User: The target is a bacterial phosphate transport regulator: MKNNLFDRFKPKENKFFPLLSGMAEVIVTASDLIIECVQVTNHNEAVEYYKKIKDQERKADTIQNQIFEELNQTFITPFDREDINHLSSTMDDVIDLINSCAKRIMLYSPKVMPESAVRLAMFVRESSGFLIQAIGELDVLKKSTSRIKEYCEQLGVIEKKADDVYEHFLIDLFENEKDAIEVIKLKDILHELERATDAAEAVGKIIKTMIVKYS

The starting binder is a nanobody: QVQLVESGGGLVQAGGSLRLSCAASGSIFRINAMGWYRQAPGKQRELVAVIPEGIAPEYADSVEGRSTISSDNAKNTVYLQLSSLKPEDTAVYYCNAIGYGIARIWKAQEYWGQGTQVTVSS

This is the structural model for those sequences.
């Protein structure tokens, strides 16, 4: 049928911005939860926070699948399809690492969670705040890029601070912890938090590339 | 706003050829596809050809093998070469573009030219 030949070229409402914004919201919610998760005092609390964070990871998976389906059904996109897919996949890495941290806390049941875990979780939360603001600015790239560039720069600043906190933690851990199993547990747990800030910075780098390409 | 301007129409003998052009200008964020429609007197507007960004062109059956659509993306311009013209090709030919303007980069829009007359005499 001739009408079906061109139906895929007709304008449709763009769903990508609500979906990407939804992923950013999931990351913010998970980052608030991980701050509490690193402060639990017993295994039952660890299980409860892991379940809540896993629910957010499942929400992000659902949103990522919706983005994929929208890309397959929509020819008309404001950004290149590979850019949208790369952005959403890298955002999913952030939530995956937050979830991995919570899972390790539950599975390993370390004797004592260090203050550095709270500091790193707070950096993850701060990163999620700049990430959601940067995503919100994607629809105004031709109008102004000063705020979105600043948000992306802050993701890099936070990653450097998180890396420094993690490195100082490692020094103290290897000097002061006598139980090698606890060293392994705590190193793995806190490394996931630092990696989450690194993934958030990677999102910022993708956005910076998109600024150059589309502004 | 985005504006489309057609040119190249006119009177031609059956069996002849014409090249139509259409330039898009204005506050363009991205054009995802450009194409041509035509409307004969007393008939509904029908699709002729479309060239999507980065993908092979598509043609209506009525002009398959007799038409070539091409684009100059640097100039936001699309061309339609029509050959072996028949009197039933007589119509107003409209340029069409689908994409995004700068004011609303999240809302796709459809843009139309004013049309150019093609008349094929026997």

How does it sit on the target?

Expert: All the structures and binding outcomes here come from computation, not measurement. Residues are numbered sequentially along each chain, not by an antibody scheme.

The binder's CDR1 and CDR3 meet a target loop running from Phe75 to Asp80, and CDR3 also reaches the target's Pro11, Phe17, Asp139 and Lys142. CDR2 and framework Leu47 cover an aromatic patch formed by the target's Phe6, Phe9 and Phe75.

User: What happens on changing binder arginine 30 to valine?

Expert: Arg30, in CDR1, forms a salt bridge with target Asp80, rests against Pro78 and hydrogen-bonds to the backbone of Pro78 and Phe79. The edit is predicted to be harmful, so the starting design remains the running best. The variant cannot be placed reliably, but valine's short, neutral side chain presumably forfeits those polar links.

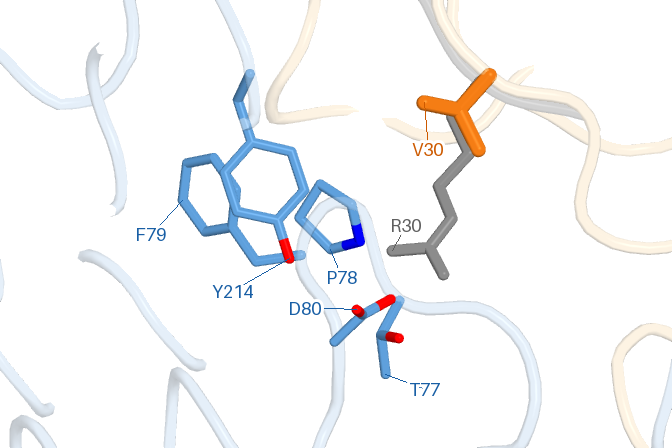
Arginine 30 (gray) to valine (orange), overlaid on the earlier pose, with target Pro78, Phe79 and Asp80 in blue. Dashes in these pictures mark polar contacts in a single prediction; the text follows the consensus of the predictions, so the two can differ.

User: And arginine 30 to glycine?

Expert: This removes the side chain that reaches target Asp80 altogether. The modelled interaction gets much weaker, and Arg30 stays. No dependable pose emerges; beyond losing the salt bridge, glycine may make CDR1 too flexible.

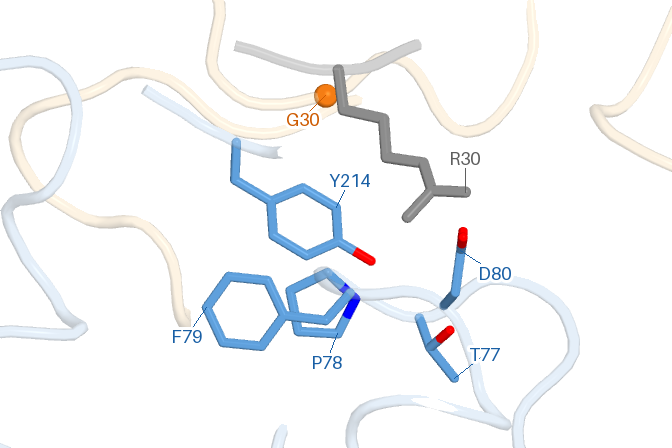
Arginine 30 to glycine, with target Pro78, Phe79 and Asp80.

User: What about tyrosine 100 to aspartate, in CDR3?

Expert: Tyr100 lies against target Ile76, Thr77 and Pro78 and hydrogen-bonds to the Ile76 backbone. Aspartate is strongly disfavored by the calculation and is dropped. Its contacts are uncertain, but burying a charge against this largely nonpolar stretch is probably costly.

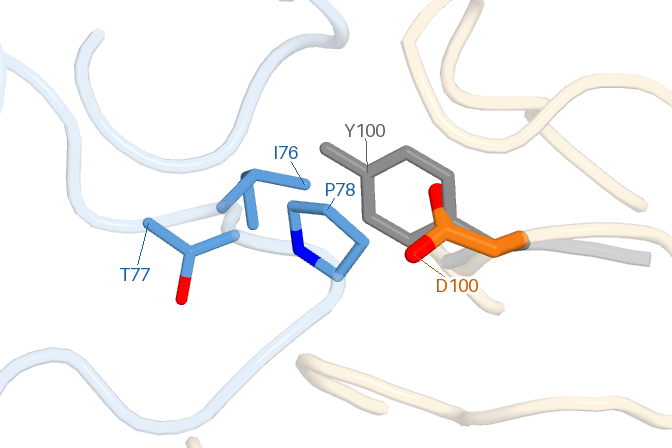
Tyrosine 100 to aspartate, overlaid on the earlier pose beside target Ile76, Thr77 and Pro78.

User: How does tyrosine 100 to valine fare?

Expert: It replaces the ring spanning target Ile76 to Pro78 with a small branched group. The edit is predicted to be harmless but no real gain, so Tyr100 stays. Val100 touches only Pro78, and some contacts elsewhere disappear. Binder Ile105 now meets target Pro78 and Phe79, however, and binder Ala108 meets Ile76, which may compensate.

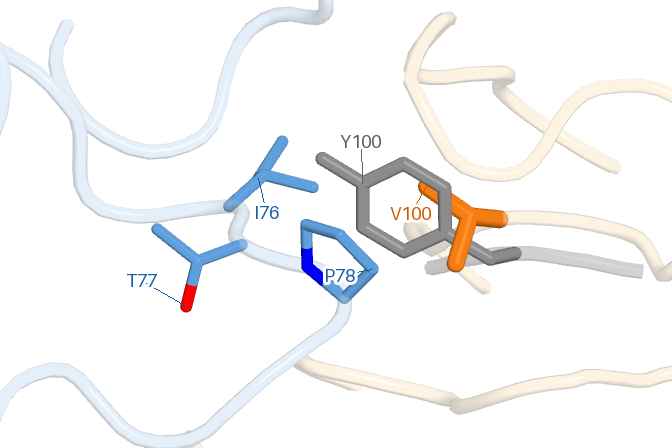
Tyrosine 100 to valine, with target Ile76, Thr77 and Pro78.

User: And tyrosine 100 to glutamate?

Expert: The same ring contacts and the hydrogen bond to target Ile76 are at stake. Glutamate is predicted to weaken binding greatly and is not kept. There is no trustworthy pose, but the parallel with aspartate suggests that negative charge is the problem, whatever the side chain's length.

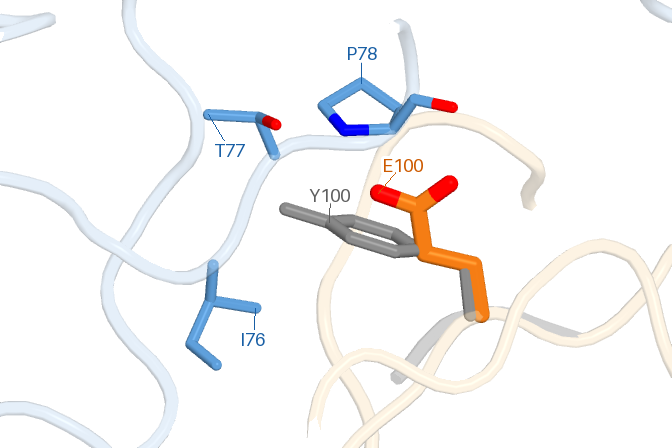
Tyrosine 100 to glutamate, overlaid on the earlier pose beside target Ile76, Thr77 and Pro78.

User: What does isoleucine 98 to valine do?

Expert: Ile98, in CDR3, sits among target Phe9, Pro11 and Ile76. The modelled interaction gets stronger, and this variant becomes the running best. Val98 retains Pro11 and Ile76, while binder Ile105 gains contact with target Phe79. Trimming the side chain may let CDR3 settle more comfortably.

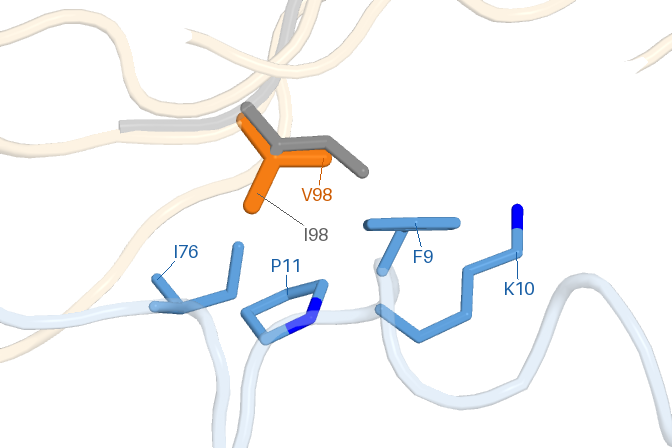
Isoleucine 98 to valine, with target Phe9, Pro11 and Ile76.

User: With Val98 in place, what about tyrosine 100 to phenylalanine?

Expert: Here Tyr100 covers the same target loop and hydrogen-bonds to target Asn14 as well as the Ile76 backbone. The edit is predicted to be helpful and is carried forward. Phe100 gives up those bonds but keeps the ring contacts. Binder Trp106 now bonds to Asn14 through its backbone and touches target Leu20, and binder Arg30 bonds to the target's Thr77 backbone. Removing the hydroxyl may free Asn14 for a better partner.

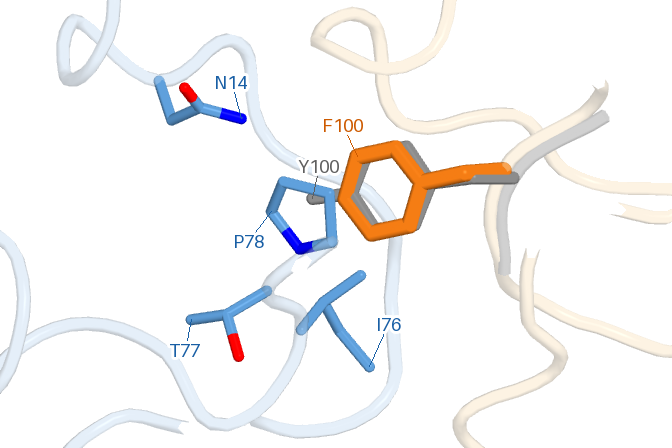
Tyrosine 100 to phenylalanine, with target Asn14, Ile76, Thr77 and Pro78.

User: The next step is glycine 54 to aspartate. What follows?

Expert: Gly54, in CDR2, has no consistent contact with the target. The variant is far inferior by the score, so glycine stays. With no reliable pose, contacts cannot explain this. The turn may need backbone angles that glycine adopts easily, or a charge may sit badly near target Phe75.

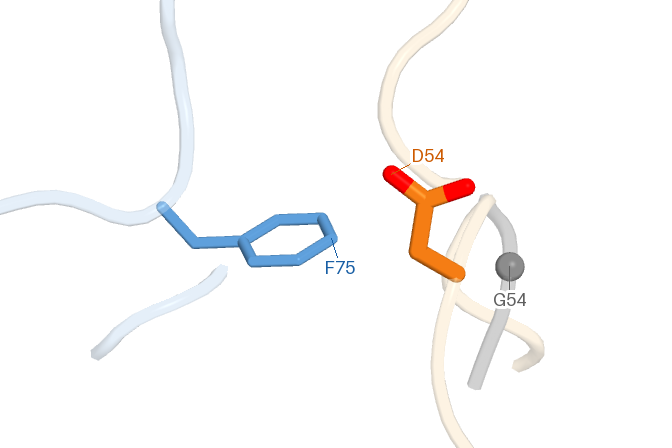
Glycine 54 to aspartate, overlaid on the earlier pose near target Phe75.

User: And tyrosine 59 to glutamate?

Expert: Binder Tyr59 only grazes target Phe6. The modelled interaction is essentially unchanged, and the running best stands. Glu59 makes no lasting contact; binder Glu58 picks up target Leu5, while binder Tyr37 loses a hydrogen bond to target Lys10. The position seems peripheral.

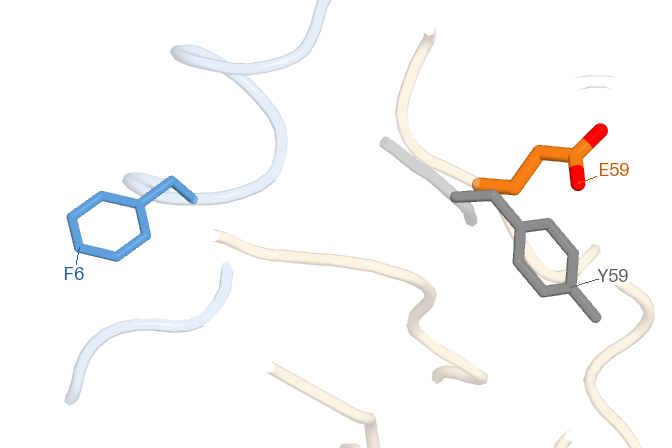
Tyrosine 59 to glutamate, with target Phe6.

User: What about phenylalanine 100 to tryptophan?

Expert: Phe100 rests on target Ile76, Thr77 and Pro78. Tryptophan is predicted to be very harmful, so Phe100 remains. Trp100 keeps those contacts and even adds a hydrogen bond to the Thr77 backbone. But binder Arg30 loses its own bond there, and binder Trp106 loses target Asn14 and Leu20. The larger ring probably displaces its neighbors.

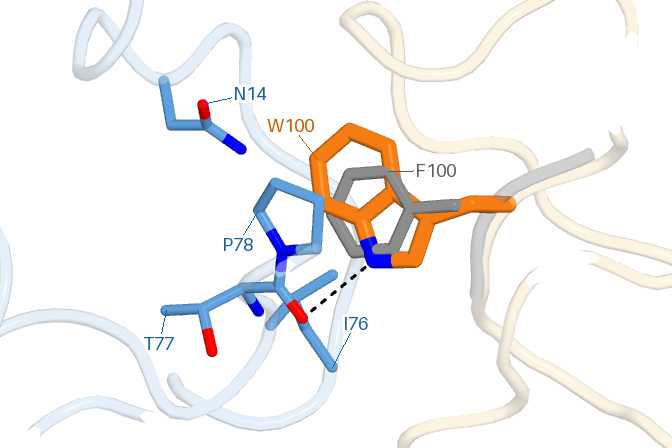
Phenylalanine 100 to tryptophan, with target Asn14, Ile76, Thr77 and Pro78.

User: How about isoleucine 55 to leucine?

Expert: Ile55, in CDR2, touches target Phe9 and Phe75. The edit is neither favored nor disfavored by the calculation, and Ile55 stays. Leu55 keeps only Phe75, and binder Glu58 loses target Phe6. A similarly sized hydrophobic group appears to be enough here.

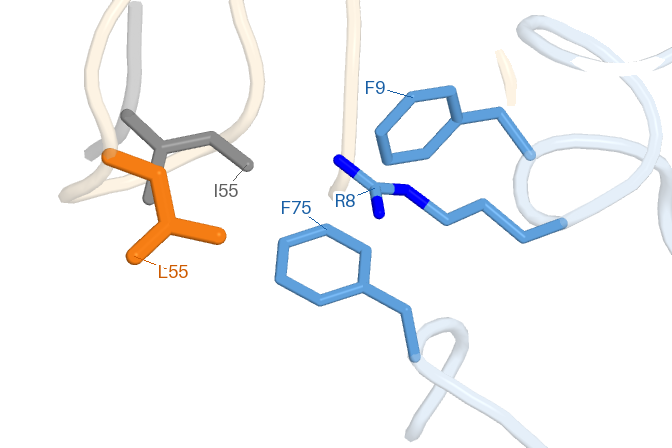
Isoleucine 55 to leucine, with target Arg8, Phe9 and Phe75.

User: What comes of arginine 104 to aspartate?

Expert: Arg104 lies in CDR3 without a stable partner on the target. The edit is predicted to strengthen binding and joins Val98 and Phe100 in the running best. Asp104 has no stable partner either. Binder Ile105 regains target Phe79 and binder Trp106 loses target Leu20, a trade that does not clearly explain the gain. Loop shape or longer-range electrostatics may contribute.

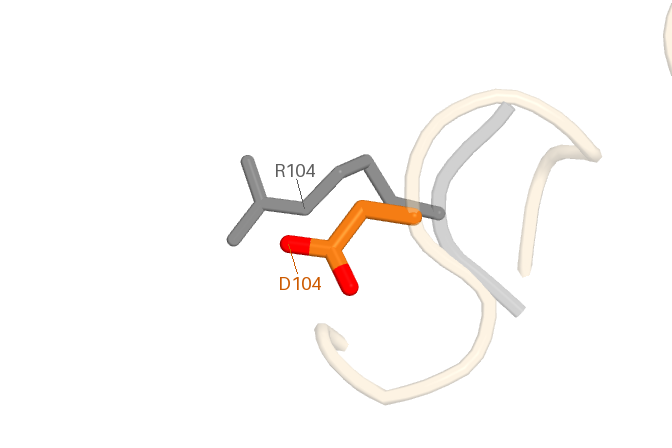
Arginine 104 to aspartate, with no target residue near enough to show.

User: And proline 52 to tryptophan?

Expert: Pro52, in CDR2, nestles against target Phe9 and Phe75. The modelled interaction gets weaker, so proline is retained. Trp52 keeps both partners and adds target Ile76, and binder Arg30 gains a bond to the target's Pro78 backbone. The contacts thus leave the loss unexplained; perhaps proline's compact, rigid ring shapes the loop.

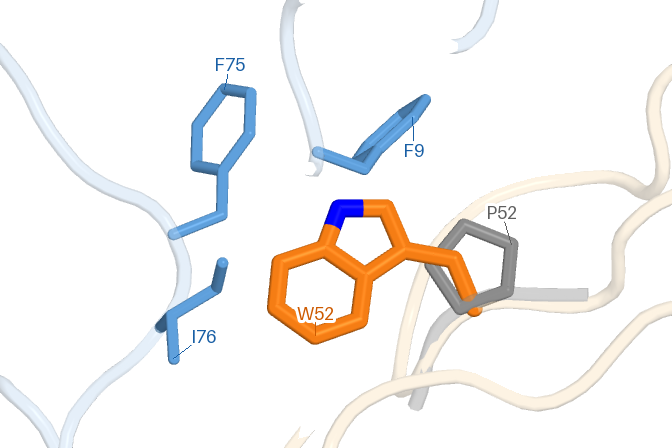
Proline 52 to tryptophan, with target Phe9, Phe75 and Ile76.

User: What about arginine 30 to tyrosine?

Expert: Arg30 now hydrogen-bonds to the target backbone at Thr77 and Phe79, lies along Pro78 and still pairs with Asp80. Tyrosine is heavily disfavored by the calculation and is discarded. Its placement is unresolved, but a neutral ring probably cannot reproduce arginine's charge and hydrogen bonding.

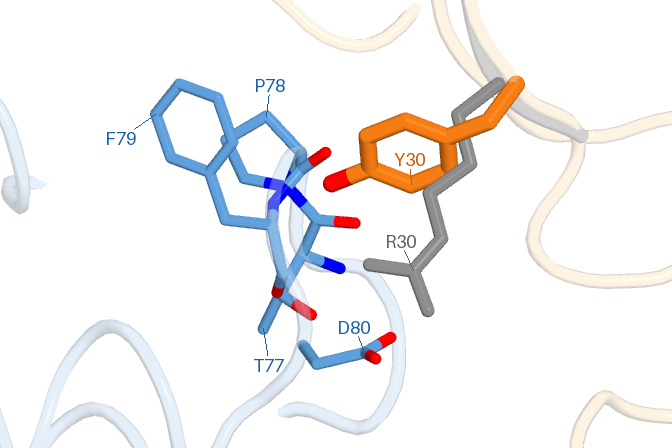
Arginine 30 to tyrosine, overlaid on the earlier pose beside target Thr77 through Asp80.

User: And asparagine 32 to leucine?

Expert: Asn32, in CDR1, touches target Phe75 and Ile76 and hydrogen-bonds to the Thr77 backbone. The edit is predicted to weaken binding, so Asn32 stays. Leu32 contacts Ile76 and Thr77 without that bond, and binder Arg30 no longer rests on target Pro78. The backbone there likely needs a polar partner.

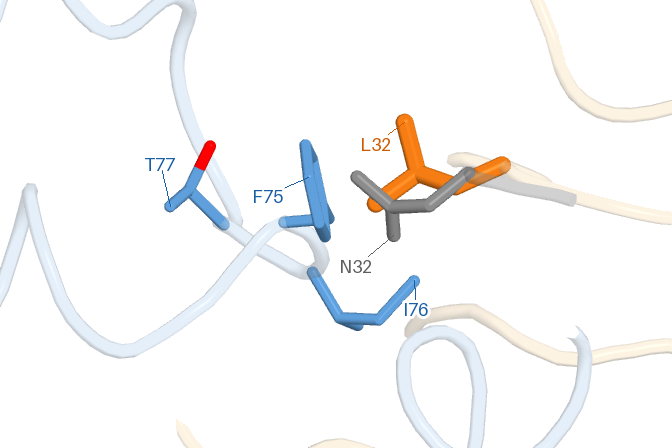
Asparagine 32 to leucine, with target Phe75, Ile76 and Thr77.

User: Which design comes out best overall?

Expert: It combines isoleucine 98 to valine, tyrosine 100 to phenylalanine and arginine 104 to aspartate: QVQLVESGGGLVQAGGSLRLSCAASGSIFRINAMGWYRQAPGKQRELVAVIPEGIAPEYADSVEGRSTISSDNAKNTVYLQLSSLKPEDTAVYYCNAVGFGIADIWKAQEYWGQGTQVTVSS

It is far superior to the start by the score, although its predicted interface is only moderately confident.

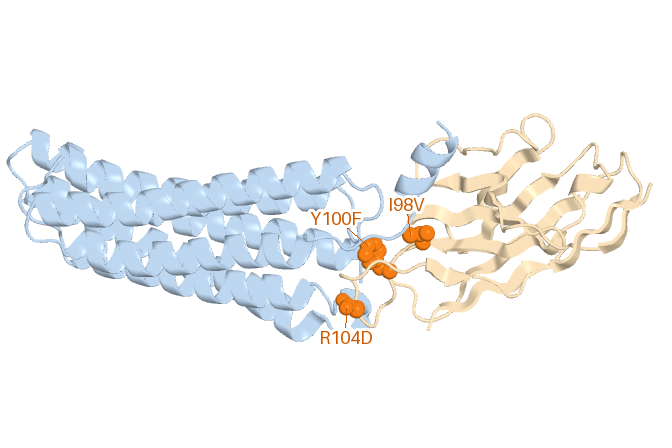
The final complex, with the target pale blue, the binder pale orange and the edited side chains Val98, Phe100 and Asp104 as orange spheres.

User: So what does this target want from a binder?

Expert: The predictions favor a mixed polar and nonpolar grip on the target loop from Phe75 to Asp80. Binder Arg30 supplies positive charge and backbone hydrogen bonds, Asn32 a small polar partner, and Phe100 a moderately sized nonpolar ring. Against the target's Phe6, Phe9, Pro11 and Phe75, they favor compact hydrophobic side chains, as at binder Val50, Pro52, Ile55 and Val98. Binder Phe29 and Trp106 add broad aromatic contact, though neither is tested by an edit, and aspartate is preferred over arginine at binder position 104.

On the binder, the predictions argue against replacing Arg30, putting leucine at 32, placing acidic residues at 100 or aspartate at 54, and fitting tryptophan into 52 or 100, even where it adds contacts.